The target was a DUF2218 domain-containing protein from Pseudomonadaceae. Its site, a mostly helical surface with flanking loops, was modelled against an antibody Fv.

Target sequence: MTIDLARAVHIVEKAFLPLHGEVREDPSDASFSFAVTDGSQVLASVAHVARSQYSHAGHLAALIERTRLELAHDGHLLEPWSMPG

Starting Fv: VH: QVQLQQSGPRLVRPSQTLSLTCAISGDSISKIFISWSWIRQSPSRGLEWLGRTFYASRWYNDYAVSVKSRITVNPDTSRNQFTLQLNSVTPEDTALYYCARQSPDDREDEFGAFQYWGQGTLVTVSS VL: QSALTQPASVSGSPGQSITISCTGTSSDIGTSTEVNWYQQHPDKAPKVLLYEVSKRASGVSSRFSGSKSGNTASLTISGLQAEDQADYHCSSFTDDDTWVFGGGTKLTVL

Computed backbone of the complex, before any changes:
């Protein structure tokens, strides 16, 4: 099942609660970048997520899970999350 | 330095299975986001992507429509290698076969490109 | 039959510029930002020149440039040199989550 840009962005925005998933789309290449923030502080970022990375649900989930693990390792408490269906 | 070393038979009879192996050094096959592909080249078709395996929470595969019914690409994590099986071959499957690694990490140059290739294996399908 | 269409051959003289086209459909080139170009010398594996349409791989001369318009991607080589004589292949990631290649273009430097 393929995930389009808008859905991928939505998933990422919700994946890091109570922190904020801030996503910047680039419609010119159908990619996005995101940062996980707490107020004005950037705690993690991914500079470029191309369609080949987000269109596959397992790959997008793994990207999110890697970012979540990095945040937890740095001591940031996150709500439970799983890849939506 | 990432290196891909291919092995496998160079002659296969029609209707049999073509099997090739690609051994990886300088990288781990289980590295998240890395796609491990098989690509073949023939004078009539040029380069043709056949399929890939990659790890992302579990192992996944993607295959080209043209071979999807006949192809399997399997990782072998204990040997740090991956294999191609192409069933029911015909002379149309005669080609130079390459394995290749894609650079998928947002932190690397050449994102999405096949930046590392094996040495190639010319496989002839003939009686 | 390759999924992407390239001219079979192109020729040019040293110092000139040439352009190699790569034409597909909306489902491959048209929607893809992951168009790559590869150079292949005889008896060698392909080497990446450009990725993501127009970005140059490490160590690749600024004489190589790329663009895309609609369903056509283009590789331009300026200031042709004898060492540029090679086969050139385009590729794209499709909306079906597969990679496709062009048929290849043989560049002859006269």
């Amino acid at each position: 099942m393929t995930i389009d840009l808008a859905r991928a962005v939505h998933i990422v925005e919700k994946a890091f609660l109570p922190l904020h998933g801030e996503v910047r789309e680039d419609p010119s290449d159908a990619s996005f970048s995101f940062a996980v923030t707490d107020g004005s502080q950037v705690l993690a970022s991914v500079a470029h997520v191309a369609r080949s990375q987000y269109s596959h649900a397992g790959h997008l989930a793994a990207l999110i899970e890697r970012t979540r693990l990095e945040l937890a390792h740095d001591g940031h408490l996150l709500e439970p999350w799983s890849m939506p269906g | 330095q990432v290196q891909l070393q291919q092995s496998g038979p160079r002659l296969v009879r029609p209707s049999q299975t073509l099997s090739l192996t690609c051994a990886i050094s300088g990288d781990s096959i289980s590295k998240i986001f890395i796609s491990w592909s098989w690509i073949r080249q023939s004078p009539s078709r040029g380069l043709e992507w056949l399929g890939r395996t990659f790890y992302a929470s579990r192992w996944y595969n993607d295959y080209a429509v043209s071979v999807k019914s006949r192809i399997t690409v399997n990782p072998d994590t204990s040997r740090n290698q991956f294999t191609l099986q192409l069933n029911s071959v015909t002379p149309e499957d005669t080609a130079l076969y390459y394995c290749a690694r894609q650079s998928p990490d947002d932190r690397e140059d050449e994102f999405g490109a096949f930046q590392y290739w094996g040495q190639g294996t010319l496989v002839t399908v003939s009686s | 039959q390759s999924a992407l269409t390239q001219p079979a051959s192109v020729s040019g003289s040293p110092g000139q510029s040439i352009t190699i086209s790569c034409t597909g459909t909306s489902s491959d080139i048209g929607t893809s930002t992951e168009v790559n170009w590869y150079q292949q010398h005889p008896d060698k594996a392909p080497k990446v020149l450009l990725y993501e349409v127009s970005k140059r791989a490490s160590g690749v001369s600024s004489r190589f440039s790329g663009s895309k318009s609609g369903n056509t991607a283009s590789l331009t080589i300026s200031g042709l040199q004898a060492e540029d004589q090679a086969d050139y292949h385009c590729s794209s990631f499709t909306d079906d989550d597969t990679w496709v290649f062009g048929g290849g273009t043989k560049l002859t430097v006269l």

Every structure and binding effect described here was predicted by computation, not measured. Antibody residues are marked HC (heavy chain) or LC (light chain) and numbered sequentially along each chain; unmarked residues are the target's.

Initially, CDR-H1 and CDR-H2 lay along the target between His56 and Arg66, CDR-H3 reached from Val46 to Glu70, and the light chain met Asp29 and the stretch from His48 to Ser52. Each mutant was compared with its parent, the best design up to that point.

The first mutant combined HC phenylalanine 54 to valine with LC phenylalanine 93 to isoleucine, and the bottom line was poorer predicted binding. The HC ring had rested against His56 and His59, and the LC ring against Arg51 and Ser52. Smaller, branched side chains may have covered these surfaces less well, but the mutant could not be placed reliably and neither swap was isolated. Both were dropped.

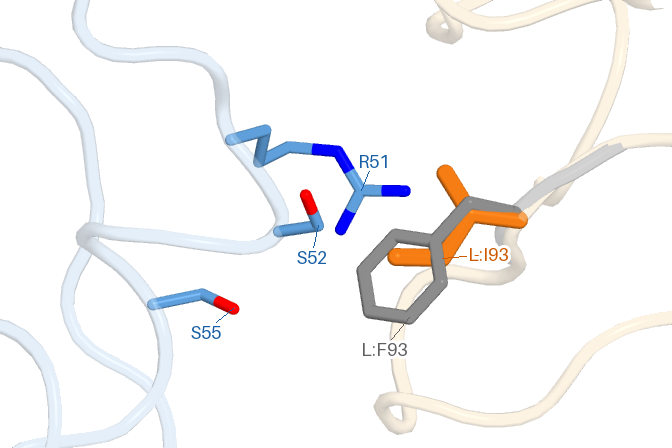
LC phenylalanine 93 (gray) to isoleucine (orange), overlaid on the parent's pose beside target Arg51, Ser52 and Ser55 (blue). Here and below, any dashes link polar atoms that lie close in one sampled model; the text counts only contacts that most of the models share.

With HC arginine 107 changed to aspartate, engagement with the target was expected to be impaired. The arginine had formed a salt bridge with Glu70, despite lying near the positive Arg66. No dependable arrangement emerged for the mutant, but an acid would presumably have turned attraction to Glu70 into repulsion. The parent was kept.

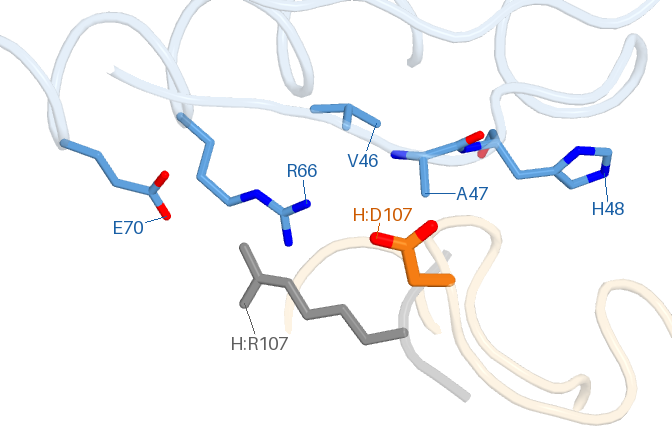
HC arginine 107 to aspartate, overlaid on the parent's pose near target His48, Arg66 and Glu70.

Swapping HC serine 57 to arginine strengthened predicted binding. The serine, in CDR-H2, had only grazed Glu65. The arginine lay along Gly58, Ala61 and Ala62 and formed a salt bridge with Glu65, while HC Ile32 lost contact with Ala62. Greater reach and a complementary charge probably explained the gain, and this mutant became the parent.

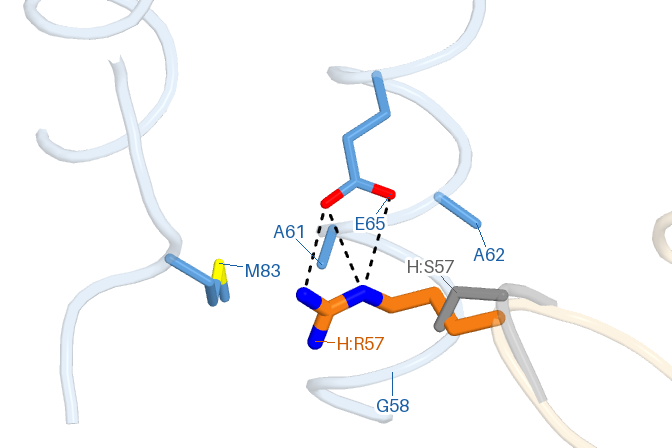
HC serine 57 to arginine, with target Gly58, Ala61, Ala62 and Glu65.

For HC arginine 107 to lysine together with LC serine 32 to arginine, the verdict was much poorer predicted binding. HC Arg107 had leaned on Arg66 and paired with Glu70, whereas LC Ser32 had no steady partner. Lysine kept the charge but lacked arginine's broad hydrogen-bonding group, which may have mattered. The mutant's placement was uncertain, however, and either swap could have been responsible. Neither was retained.

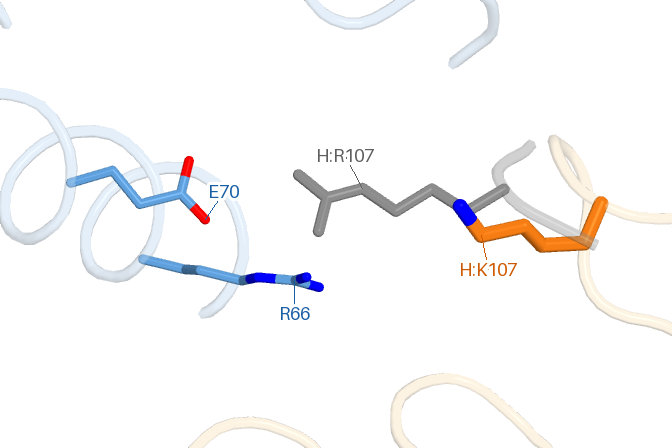
HC arginine 107 to lysine, with target Arg66 and Glu70.

When the binder took on HC alanine 56 to asparagine and LC threonine 94 to glutamate, its modelled engagement was severely impaired. The alanine had sat just within reach of Gly58, His59 and Ala62, and the threonine's backbone had hydrogen-bonded to Arg51. Asparagine might have crowded the helix, but without a trustworthy structure or separate swaps the cause remained open. The pair was discarded.

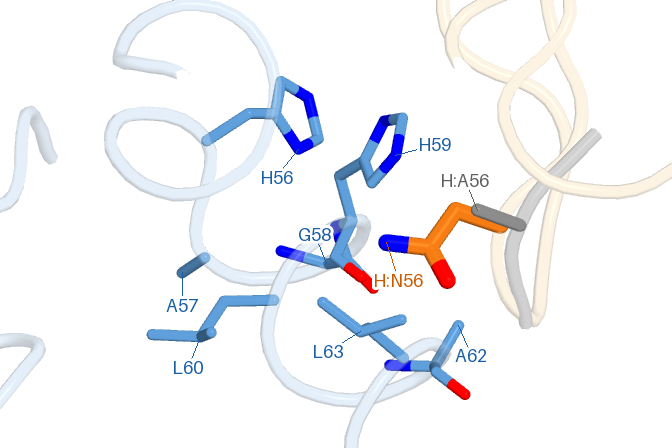
HC alanine 56 to asparagine, overlaid on the parent's pose near target Gly58, His59 and Ala62.

Changing HC proline 104 to valine left predicted binding about the same. The proline, in CDR-H3, had brushed Gln53; the valine bonded to it through the backbone and rested on His59. Gains elsewhere, including a salt bridge from HC Asp106 to Arg66, were apparently offset by losses such as the contact of HC Phe33 with His59. The parent stayed in place.

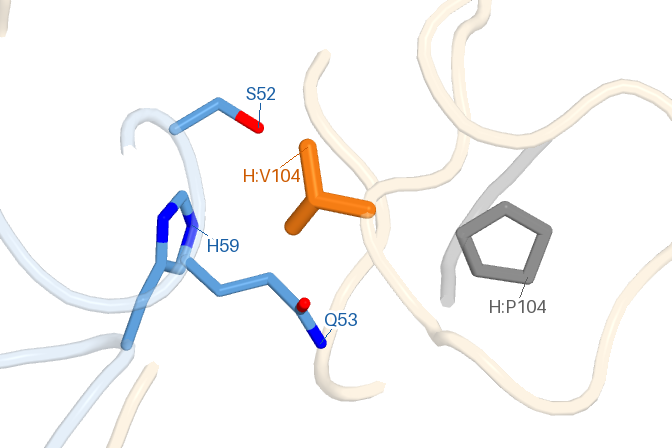
HC proline 104 to valine, with target Ser52, Gln53 and His59.

The result for HC aspartate 106 to arginine was far poorer computed binding. The aspartate had hydrogen-bonded to the backbone of Ala47, and the mutant had no well-defined position on the target. The loop in this parent may have been unable to accommodate a long, positive side chain, and the swap was set aside.

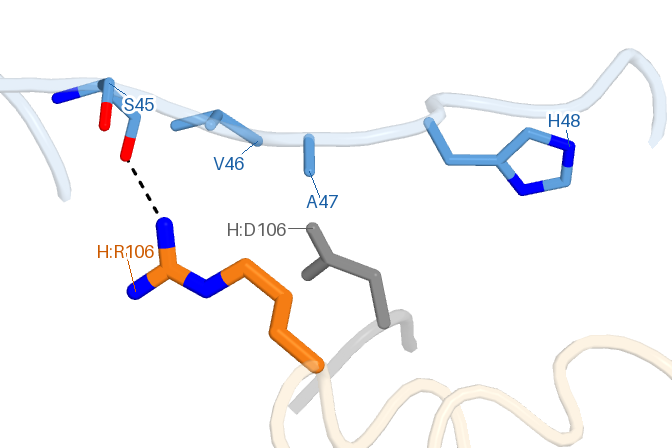
HC aspartate 106 to arginine, with target Val46, Ala47 and His48.

With HC phenylalanine 54 changed to glutamine, engagement was predicted to be roughly preserved. The ring had lain against His56, but the antibody now adopted a different pose, with the glutamine hydrogen-bonded to Asp4 and Arg7. The tie therefore said little about whether glutamine suited the original site, and the parent was retained.

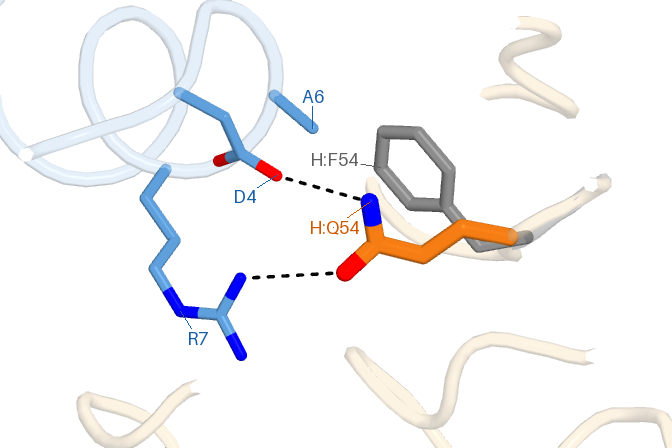
HC phenylalanine 54 to glutamine, with the parent overlaid on the new pose near target Asp4, Ala6 and Arg7.

Swapping HC arginine 107 to tyrosine greatly weakened predicted binding. The mutant gave no reliable complex, but a neutral ring could not have reproduced the salt bridge with Glu70, a likely reason for the loss. The arginine was kept.

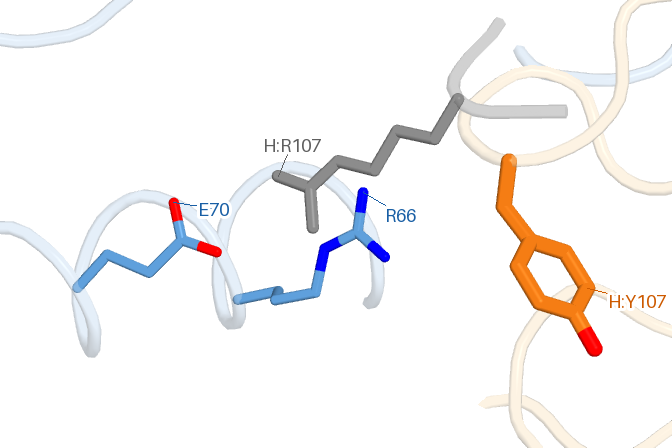
HC arginine 107 to tyrosine, with target Arg66 and Glu70.

The bottom line on HC proline 104 to valine combined with HC aspartate 106 to tyrosine was improved predicted binding. The valine contacted Ser52, Gln53 and His59, while the tyrosine exchanged the aspartate's hydrogen bond for packing across Val46, Ala47 and His48. Because valine alone had made little difference, the gain seemed to require the tyrosine's broader surface, possibly with help from the valine. Both swaps passed into the new parent.

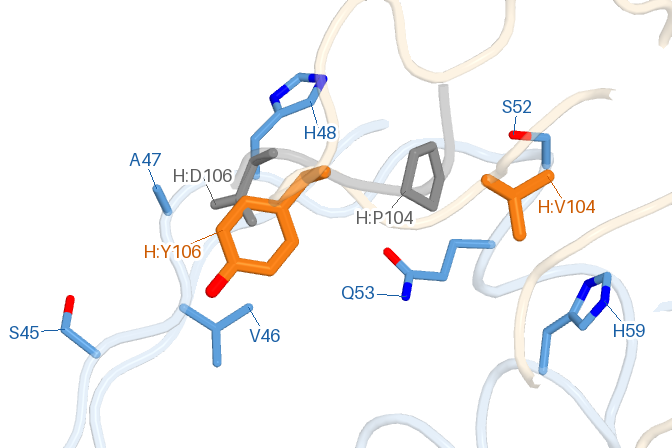
HC proline 104 to valine and HC aspartate 106 to tyrosine, with target Val46, Ala47, His48, Gln53 and His59.

When the binder then took on HC tyrosine 106 to arginine, its modelled engagement was enhanced. In place of the ring's wider contact, the arginine lay against His48 and hydrogen-bonded to its backbone and side chain. HC Phe111 shifted from His48 to Ala50 and Gln53, and LC Glu52 lost its bond to His48. This mutant, which became the parent, differed from the much poorer HC Arg106 mutant only at HC position 104. Replacing the rigid proline had perhaps let the loop present the arginine favorably.

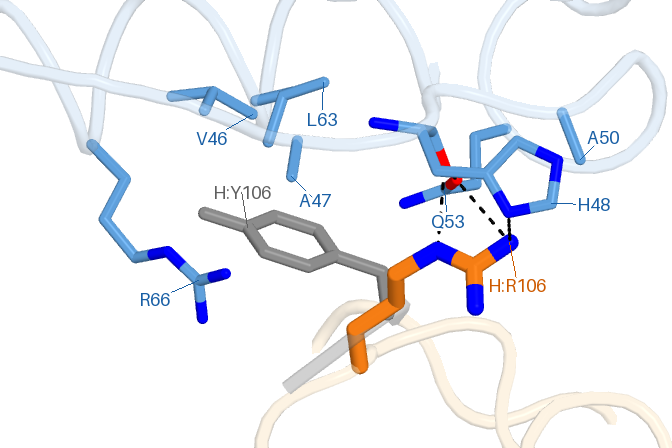
HC tyrosine 106 to arginine, with target Ala47, His48, Ala50 and Gln53.

Together, HC tyrosine 60 to leucine and HC arginine 107 to tyrosine sharply weakened predicted binding. HC Tyr60 had covered His56 and Gly58, whereas leucine scarcely reached His56. HC Tyr107 still leaned on Arg66 but offered Glu70 a hydrogen bond instead of a salt bridge. That swap had been very damaging alone in an earlier parent and may have sufficed here, leaving the leucine's share unknown. Neither was carried forward.

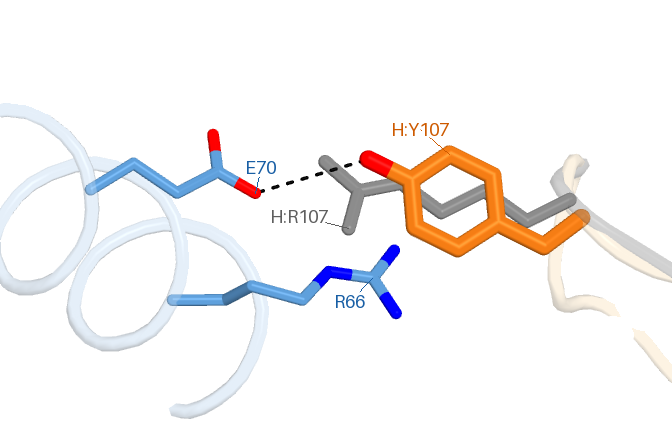
HC arginine 107 to tyrosine in the double mutant, with target Arg66 and Glu70.

For HC serine 35 to aspartate, the outcome was improved computed binding. The serine, in CDR-H1, had hardly met His59, while the aspartate hydrogen-bonded to it, plausibly because a carboxylate is a good partner for histidine. Backbone bonds also appeared from LC Ser27 to Arg51 and from LC Thr31 to Ala30, although HC Val104 lost its bond to Gln53. This mutant became the parent.

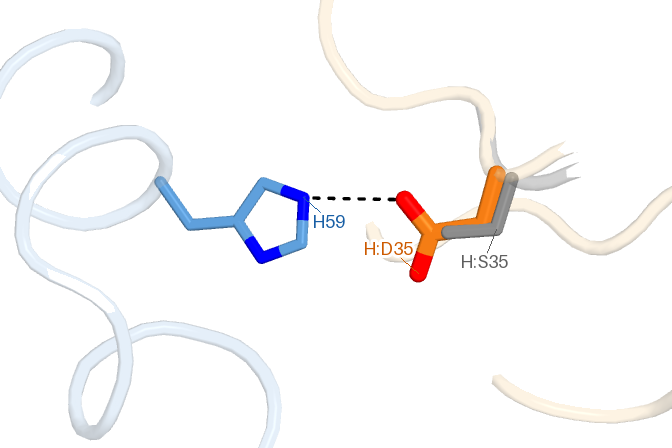
HC serine 35 to aspartate, with target His59.

With LC phenylalanine 93 changed to aspartate, engagement was expected to be largely preserved. Aromatic packing against Arg51 and Ser52 gave way to a salt bridge and a backbone hydrogen bond with Arg51. The new pairing seemed only to compensate for the missing ring and for lost contacts at LC Thr31, LC Glu34 and LC Asp97. The swap was not adopted.

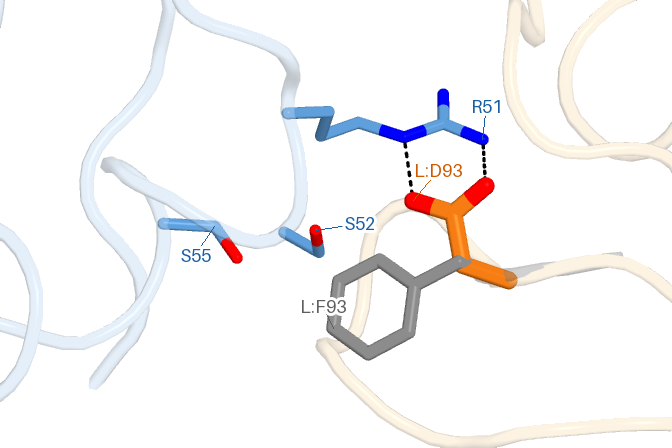
LC phenylalanine 93 to aspartate, with target Arg51, Ser52 and Ser55.

Swapping LC aspartate 95 to threonine left predicted binding essentially unchanged. The aspartate had rested against Arg51, whereas threonine only skimmed it and Thr2. The backbone bonds from LC Ser27 and LC Thr31 disappeared, but Arg51 gained a hydrogen bond with LC Thr94 and a salt bridge with LC Asp97, suggesting that neighbors made up the difference. The parent was kept.

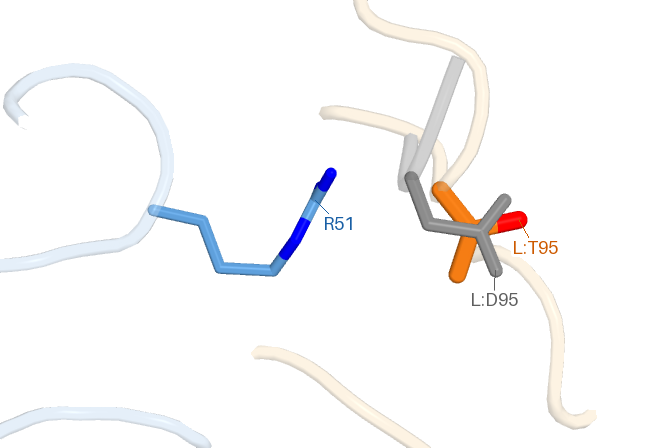
LC aspartate 95 to threonine, with target Arg51.

The best design overall carried HC serine 35 to aspartate, HC serine 57 to arginine, HC proline 104 to valine and HC aspartate 106 to arginine, with the light chain unaltered. It was predicted to bind far better than the starting Fv, through a confidently modelled interface.

Final Fv: VH: QVQLQQSGPRLVRPSQTLSLTCAISGDSISKIFIDWSWIRQSPSRGLEWLGRTFYARRWYNDYAVSVKSRITVNPDTSRNQFTLQLNSVTPEDTALYYCARQSVDRREDEFGAFQYWGQGTLVTVSS VL: QSALTQPASVSGSPGQSITISCTGTSSDIGTSTEVNWYQQHPDKAPKVLLYEVSKRASGVSSRFSGSKSGNTASLTISGLQAEDQADYHCSSFTDDDTWVFGGGTKLTVL

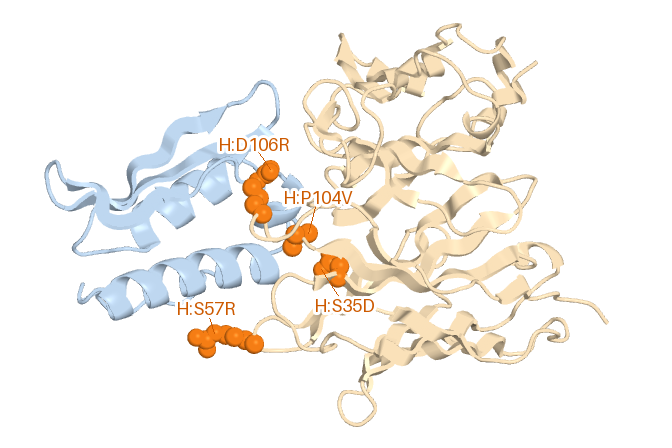
The final complex, with the target in pale blue, the antibody in pale orange and side chains that differ from the start as orange spheres.

Against this target, the predictions favored arginines at HC 57 and HC 107, paired with the helical Glu65 and Glu70. They also favored hydrogen-bonding partners for the target's histidines: aspartate at HC 35 for His59, and arginine at HC 106 for His48, the latter accompanied by valine at HC 104. The rings of HC Phe33, HC Phe54 and HC Tyr60 covered the surface from His56 to Arg66, while HC Phe111, LC Glu34 and LC Phe93 met the stretch from Ala50 to Gln53, though most of these were never varied alone. Near Arg51 there was some latitude, with phenylalanine or aspartate serving at LC 93 and aspartate or threonine at LC 95.

The predictions disfavored every mutant that replaced HC Arg107, as well as HC Arg106 while HC Pro104 remained. They also disfavored exchanging the rings at HC 54 and LC 93 together for smaller branched side chains, and combining HC Asn56 with LC Glu94.